Mutating a nanobody against a nuclear transport factor 2 family protein

The surface this nanobody covers is built from the face of a beta sheet, a neighbouring helix and the loops beside them. It mixes hydrophobic side chains with aspartates and arginines, offering both nonpolar packing and hydrogen bonds. The target is a nuclear transport factor 2 family protein, possibly one domain of a longer chain.

Target sequence: MTKAEAYVDAWRLGYKGDFFLVDQIYHVDYKSFDYRTGIEANLEDDKVITSTLNAVMTIGHFQIIYESEEFLCIECFVKRNYTEISGSEPDYAVRITAVHYQDGKIIAQKTSTNPLDFDPSEYFEWNWEDYE

Starting nanobody: QVQLVESGGGSVQAGGSLRLSCAASGSLFILESMGWYRQAPGKQRELVAAISDDGSTNYADFVKGRFTISRDNAKNTVYLQMNSLKPEDTAVYYCKAEVIFHEGWGPPYDYWGQGTQVTVSS

A model of the two together, with the target as the first chain:
Amino acid sequence: MTKAEAYVDAWRLGYKGDFFLVDQIYHVDYKSFDYRTGIEANLEDDKVITSTLNAVMTIGHFQIIYESEEFLCIECFVKRNYTEISGSEPDYAVRITAVHYQDGKIIAQKTSTNPLDFDPSEYFEWNWEDYE
Amino acid sequence: QVQLVESGGGSVQAGGSLRLSCAASGSLFILESMGWYRQAPGKQRELVAAISDDGSTNYADFVKGRFTISRDNAKNTVYLQMNSLKPEDTAVYYCKAEVIFHEGWGPPYDYWGQGTQVTVSS
Repeated sequence: MTKAEAYVDAWRLGYKGDFFLVDQIYHVDYKSFDYRTGIEANLEDDKVITSTLNAVMTIGHFQIIYESEEFLCIECFVKRNYTEISGSEPDYAVRITAVHYQDGKIIAQKTSTNPLDFDPSEYFEWNWEDYE
Repeated sequence: QVQLVESGGGSVQAGGSLRLSCAASGSLFILESMGWYRQAPGKQRELVAAISDDGSTNYADFVKGRFTISRDNAKNTVYLQMNSLKPEDTAVYYCKAEVIFHEGWGPPYDYWGQGTQVTVSS
């Protein structure tokens, strides 16, 4: 299993509220940093954030930009479905995440998310249902 | 989570003053914009005043010159100083905040307070 596969498998469950795999891949000293807000957070904070939004996140197709023993850079397509608005259209985005490893565990990560005005599954010919 | 708590509402005679406060509590967010809206019975909720994180303000035409909005970024708190109050200012006043969460994306999320009653007697 690649680092990218382990990361995506963990967060596909994490976005559904199941953090069993998330808890296995992170270093105890892990910190995240968000350039948009300037906030540094820990893993428990990251878990709280997934439950704060009234939406269900799905990770679709992904690509490995770069992977080594100590580093992963991954590009993911994400879809957000709002749970409070029946019949609403989903939001789409592309997410690039840079991940640093220490002792085989994630110790730092930084994420950039860019909204898309189109459904990437149609452009790249895959189905969200395969990843749900 | 983010909670908005309004205070400072109440009853006052025409020509009087009130100062509204709204504090945002919680963690893992910043506030892009804060502001005040009001709603009288049977009417649509309408903007009163808003203030951005850089201090830029926006006032509805009906309140310019009488009301002043300000914010204290260290306390995540917005204030509305309401002077020369008129009976037509009677409404429930709602605090609104535009919230950006840690690792969030897209437009800010809108949060609303519970509202505070302002009553101006003639």

Residues are numbered sequentially along each chain, without an antibody numbering scheme. The structures and binding effects described here are computed, and however reasonable they look, none has been measured. Each variant adds one mutation to the running best, initially the starting nanobody, and is compared with it.

The first variant has proline in place of Phe29, a CDR1 residue that only grazes the target's Ile39. The mutation is predicted to be severely damaging, and it is dropped. No reliable bound structure emerges, so there are no new contacts to inspect. Losing such a slight contact hardly explains the result, and Phe29 may instead help to shape its own loop.

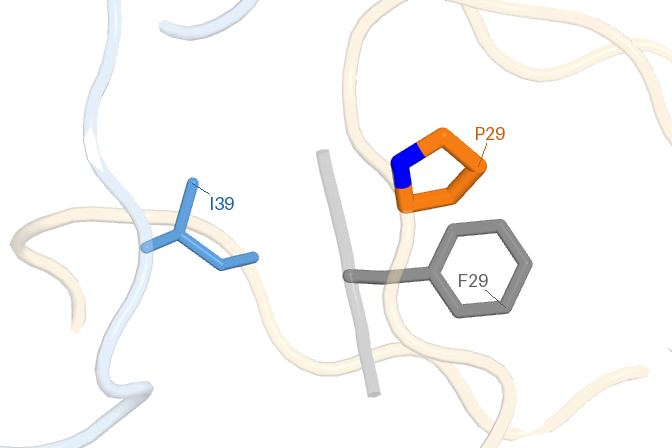
Proline in place of Phe29 near Ile39, with the old side chain in gray, the new one in orange and the target's residues in blue. Each close-up shows one of several predicted models, with close polar atoms joined by dashes; the discussion ignores those that don't recur across predictions.

Next door in CDR1, phenylalanine goes in place of Leu28, which rests against Asp45 and Ile49 on the target's helix. Predicted binding is greatly reduced, and the leucine stays. The nanobody cannot be placed on the target with confidence. One possibility is that a broad, rigid ring fits poorly where the leucine sits.

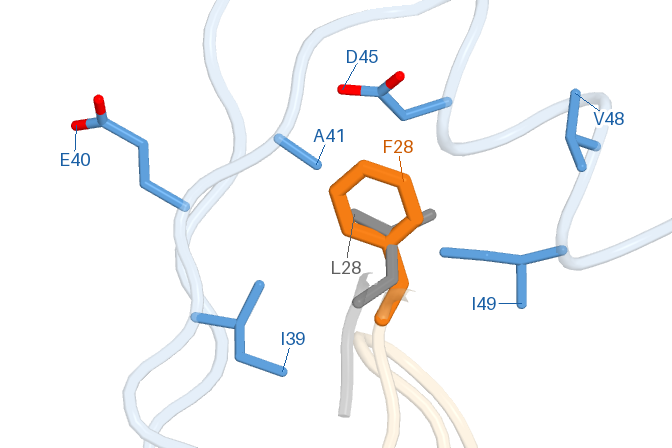
Phenylalanine in place of Leu28, with the target's Ile39, Ala41, Asp45, Val48 and Ile49.

Another variant puts valine in place of Phe29, again replacing the ring that brushes the target's Ile39. Predicted affinity decreases sharply, so this is set aside. The binding arrangement is again uncertain. Valine is hydrophobic and lacks proline's backbone ring, so the two results together suggest that the size or shape of phenylalanine matters, perhaps within the nanobody itself.

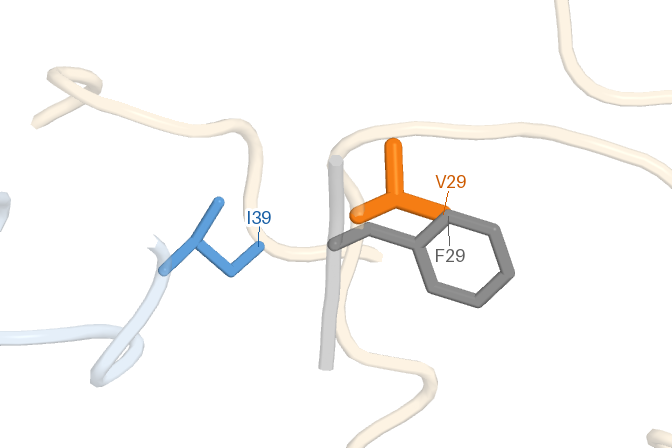
Valine in place of Phe29, beside the target's Ile39.

In CDR3, glycine is tried in place of Glu103, which hydrogen bonds to the target's Ser32 but lies near the like charge of Asp46. This is predicted to be neutral, and the running best does not change. The glycine backbone hydrogen bonds to the target's Arg95, while the nanobody's Trp105 gains contact with Val78 and loses it with Tyr92. Relief from charge repulsion may roughly cancel the loss of the side chain's hydrogen bond.

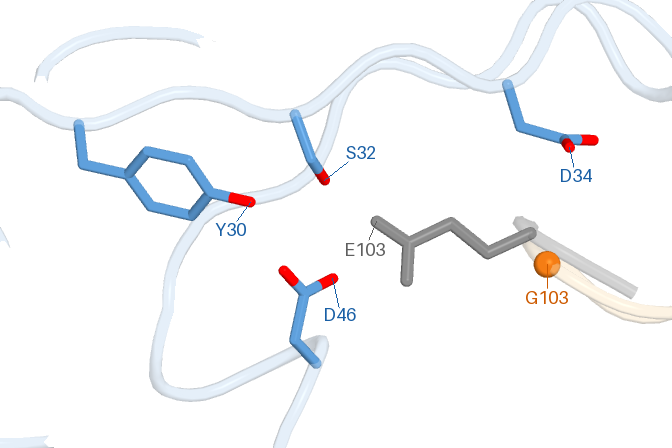
Glycine in place of Glu103, with the target's Tyr30, Ser32, Asp34 and Asp46.

Further along CDR3 comes lysine in place of Gly106, whose backbone hydrogen bonds to the target's Arg36. The mutation is predicted to be strongly deleterious and is discarded. No dependable model of the complex results. The loop may need a backbone conformation that favors glycine, or a long, positive side chain may be unwelcome beside an arginine.

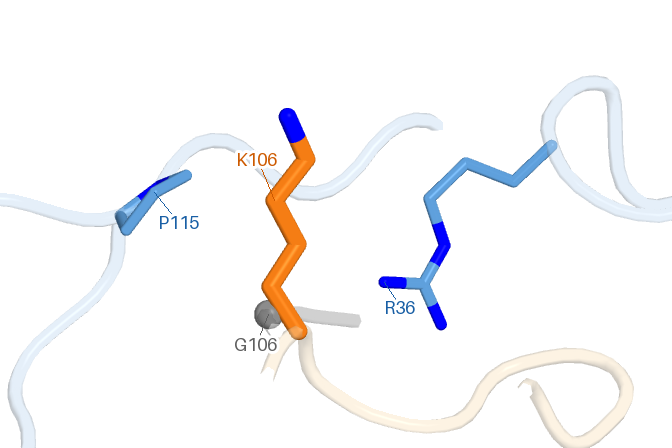
Lysine in place of Gly106, with the target's Arg36 and Pro115.

The next variant has tyrosine in place of His102. This CDR3 histidine hydrogen bonds to the target's Ser32, Asp46 and the backbone of Ile39, and packs against Ser32, Phe33, Asp34, Ile39 and Ala41. Predicted binding is improved, and the variant becomes the running best. Tyrosine keeps the bonds to Ser32 and Asp46 and the packing on Asp34, Ile39 and Ala41. It gives up the other contacts but reaches Ile49, and the nanobody's Leu28 now also touches Val48. The larger ring probably fills the space between sheet and helix better, while its hydroxyl still satisfies the polar partners.

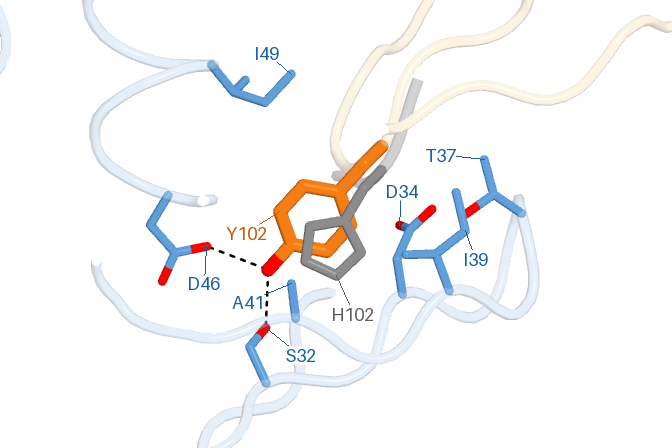
Tyrosine in place of His102, among the target's Ser32, Asp34, Ile39, Ala41, Asp46 and Ile49.

With Tyr102 carried forward, methionine goes in place of Trp105. In the running best, this CDR3 tryptophan lies against the target's Val78, Arg80, Ala93 and Thr113, and its backbone hydrogen bonds to Arg80. Predicted affinity decreases, and tryptophan is retained. Methionine makes none of those contacts and touches Ile49 instead. Elsewhere, the nanobody's Tyr109 packs against Arg80 and its Leu28 loses Val48. A slim, flexible chain seems unable to hold the loop against the sheet as the broad indole ring does.

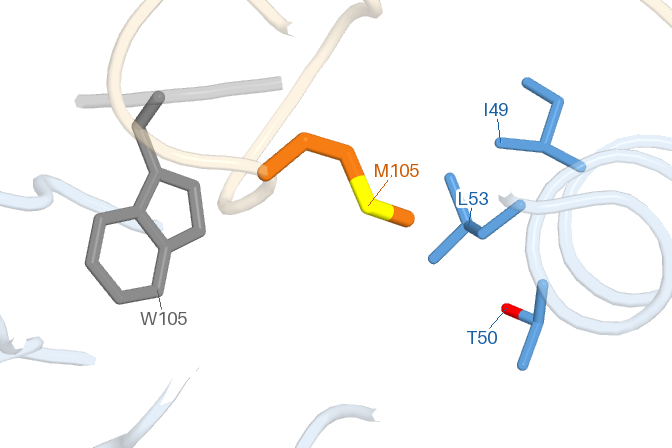
Methionine in place of Trp105, with the old binder laid onto the new pose and the target's Ile49, Thr50 and Leu53 shown.

Back in CDR1, isoleucine is tried in place of Leu28, which now contacts the target's Asp45, Val48 and Ile49. The swap is predicted to be highly damaging and is not kept. Isoleucine holds on to Asp45 and Ile49 but trades Val48 for Ile39. The nanobody's Ile30 also meets Ile39, and the backbone of its Glu103 bonds to Arg95. These changes do not account for so large a loss, although branching next to the backbone may suit the loop poorly.

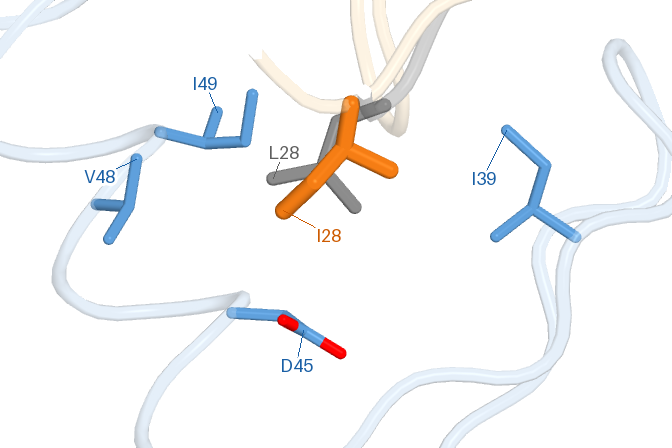
Isoleucine in place of Leu28, with the target's Ile39, Asp45, Val48 and Ile49.

Proline in place of Trp105 replaces the residue that packs on the target's Val78, Arg80, Ala93 and Thr113 and bonds to Arg80 through its backbone. Predicted binding is heavily reduced, leaving the running best as it is. The proline ends up against the target's Tyr15, Leu53 and Met57, and the nanobody's Tyr109 again packs on Arg80. As with methionine, the original site is vacated, and proline's restricted backbone may distort the loop further.

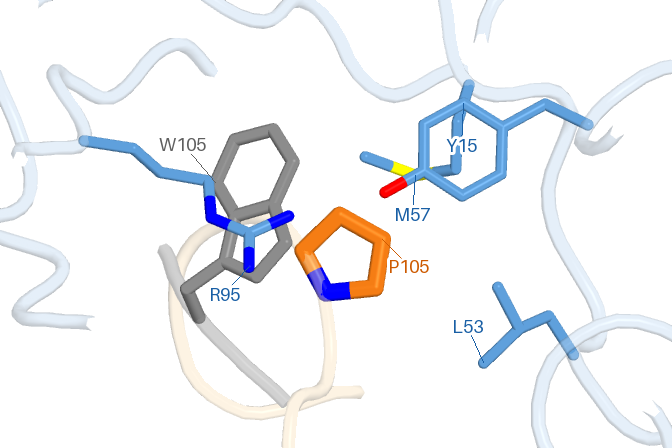
Proline in place of Trp105, with the old binder laid onto the new pose and the target's Tyr15, Leu53, Met57 and Arg95 shown.

One position earlier, serine goes in place of Gly104, whose backbone hydrogen bonds to the target's Arg36. This is predicted to be beneficial, and Ser104 joins Tyr102 in the running best. The backbone bond survives, and the serine side chain adds its own hydrogen bond to Arg36. A small hydroxyl plausibly secures the arginine without crowding it, and replacing glycine may also make the loop less floppy.

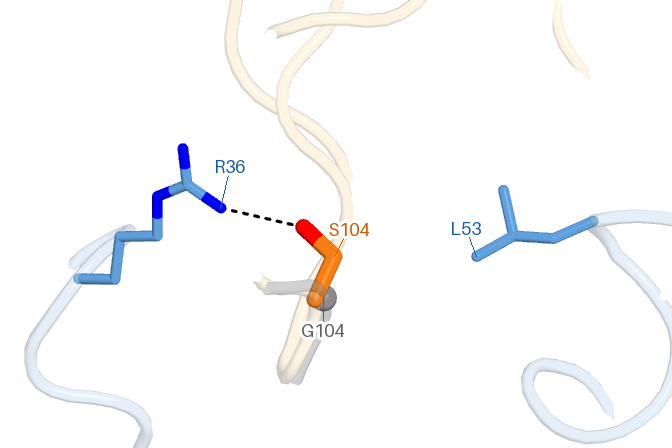
Serine in place of Gly104, with the target's Arg36 and Leu53.

The following variant has glutamine in place of Trp105. By now the tryptophan packs against the target's Met57, Val78, Arg80, Asp91, Tyr92, Ala93, Thr113 and Pro115, with a hydrogen bond to Asp91 as well as the backbone bond to Arg80. Predicted affinity decreases steeply, and the mutation is dropped. Only the backbone bond remains. Together with methionine and proline, this suggests that the site depends on a large, flat ring, which a polar amide cannot imitate.

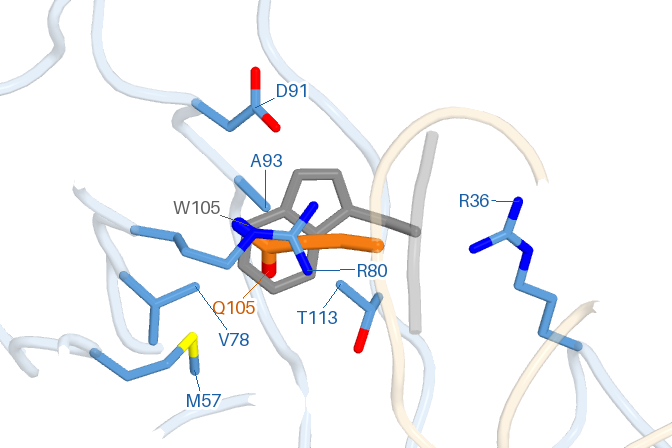
Glutamine in place of Trp105, with the target's Met57, Val78, Arg80, Asp91, Ala93 and Thr113.

Proline is then tried in place of Leu28, which still sits on the target's Asp45, Val48 and Ile49. It is predicted to be very deleterious and is not carried forward. Like isoleucine, proline touches Ile39, Asp45 and Ile49 but misses Val48, and the nanobody's Ser27 now meets Ile49. Shorter reach and a constrained backbone could both contribute.

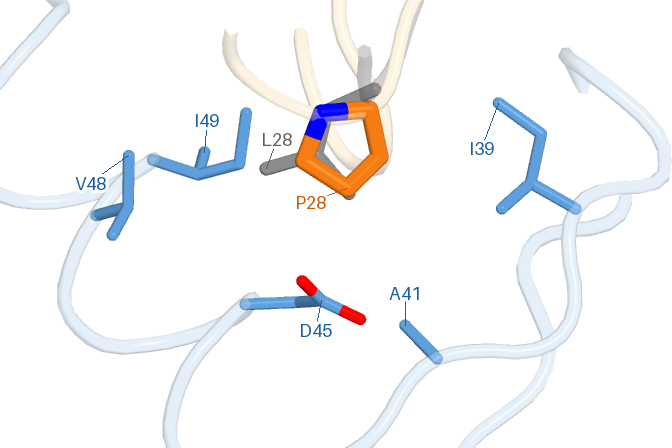
Proline in place of Leu28, with the target's Ile39, Ala41, Asp45, Val48 and Ile49.

In CDR3, leucine goes in place of Glu103. In the running best, the glutamate packs on the target's Asp34, bonds through its backbone to Asp34 and Arg95, and remains close to Asp46. The mutation is predicted to be advantageous and enters the running best. Leucine keeps those bonds and the Asp34 packing, adds contact with Thr111 and removes the charge. The nanobody's Ile30 also gains Ile39, and its Trp105 bonds to the backbone of Tyr92. Since glycine made no predicted difference in an earlier background, the gain probably comes from removing repulsion while still filling the space.

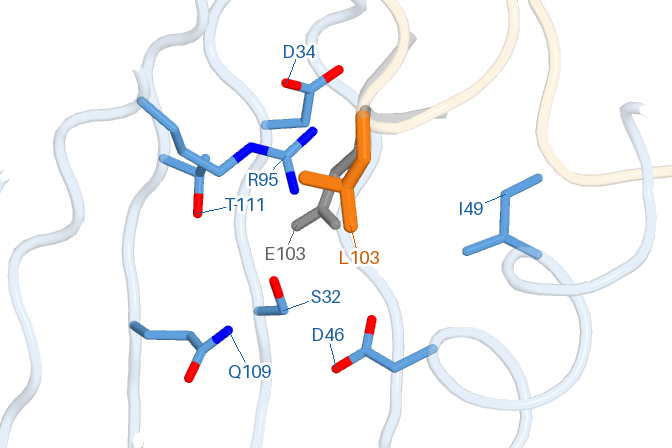
Leucine in place of Glu103, with the target's Ser32, Asp34, Asp46, Arg95 and Thr111.

Threonine in place of Leu28 again alters the residue lying on the target's Asp45, Val48 and Ile49. Predicted binding is reduced, so leucine remains. Threonine touches only Ile39, and seems too short and polar to cover the helix. The contacts do not explain why it costs less than isoleucine did.

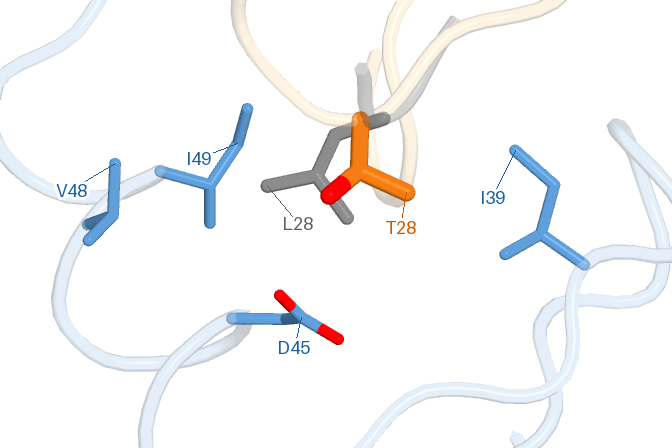
Threonine in place of Leu28, with the target's Ile39, Asp45, Val48 and Ile49.

Glycine in place of Leu28 removes the side chain that meets the target's Asp45, Val48 and Ile49. This is predicted to be severely damaging and is discarded. Glycine makes only faint contact with Ile39 and Ile49. In CDR3, Phe101 also loses its packing on the target's Thr52, and Tyr102 its packing on Asp46, which suggests that Leu28 helps seat both loops against the helix.

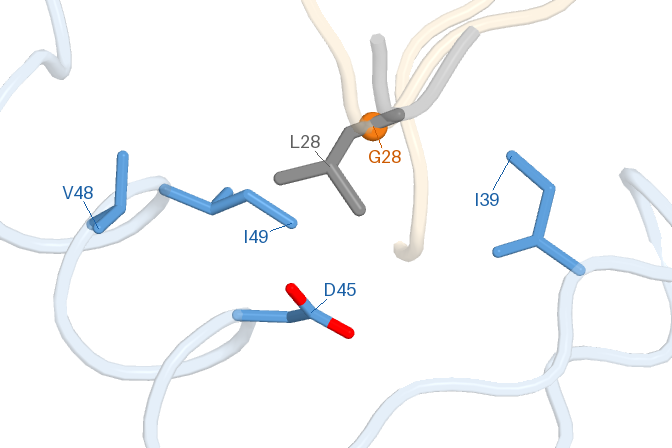
Glycine in place of Leu28, with the target's Ile39, Asp45, Val48 and Ile49.

The best design overall carries Tyr102, Leu103 and Ser104. Its predicted binding is greatly improved over the starting nanobody, and its interface is modelled with confidence.

Final nanobody: QVQLVESGGGSVQAGGSLRLSCAASGSLFILESMGWYRQAPGKQRELVAAISDDGSTNYADFVKGRFTISRDNAKNTVYLQMNSLKPEDTAVYYCKAEVIFYLSWGPPYDYWGQGTQVTVSS

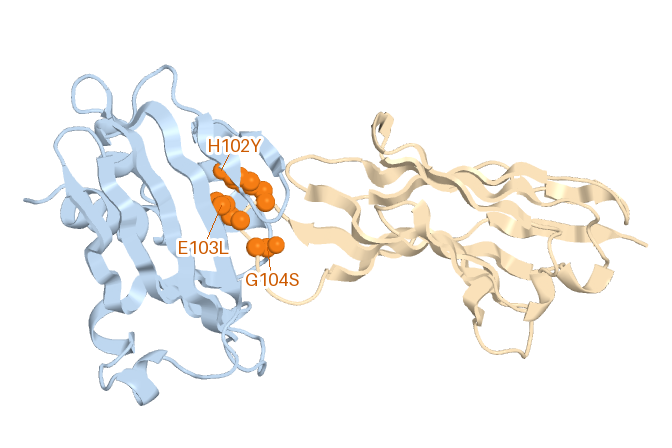
The whole final complex, with the target in pale blue, the nanobody in pale orange and the side chains that differ from the start as orange spheres.

For this target, the predictions favor a binder held by tryptophan at 105, spread across the sheet around the target's Val78, Arg80 and Ala93, and by leucine at 28, on the helix at Asp45, Val48 and Ile49. They favor an aromatic ring with a hydroxyl at 102 for the target's Ser32 and Asp46, an uncharged hydrophobic side chain at 103, and a small hydrogen bonding residue at 104 for Arg36. The binder's Ile30, Ile100, Phe101 and Tyr109 add packing, though they are untested. The predictions argue against shrinking Trp105 or Phe29, replacing Leu28 even with its isomer, putting lysine at 106, or introducing proline at 28, 29 or 105.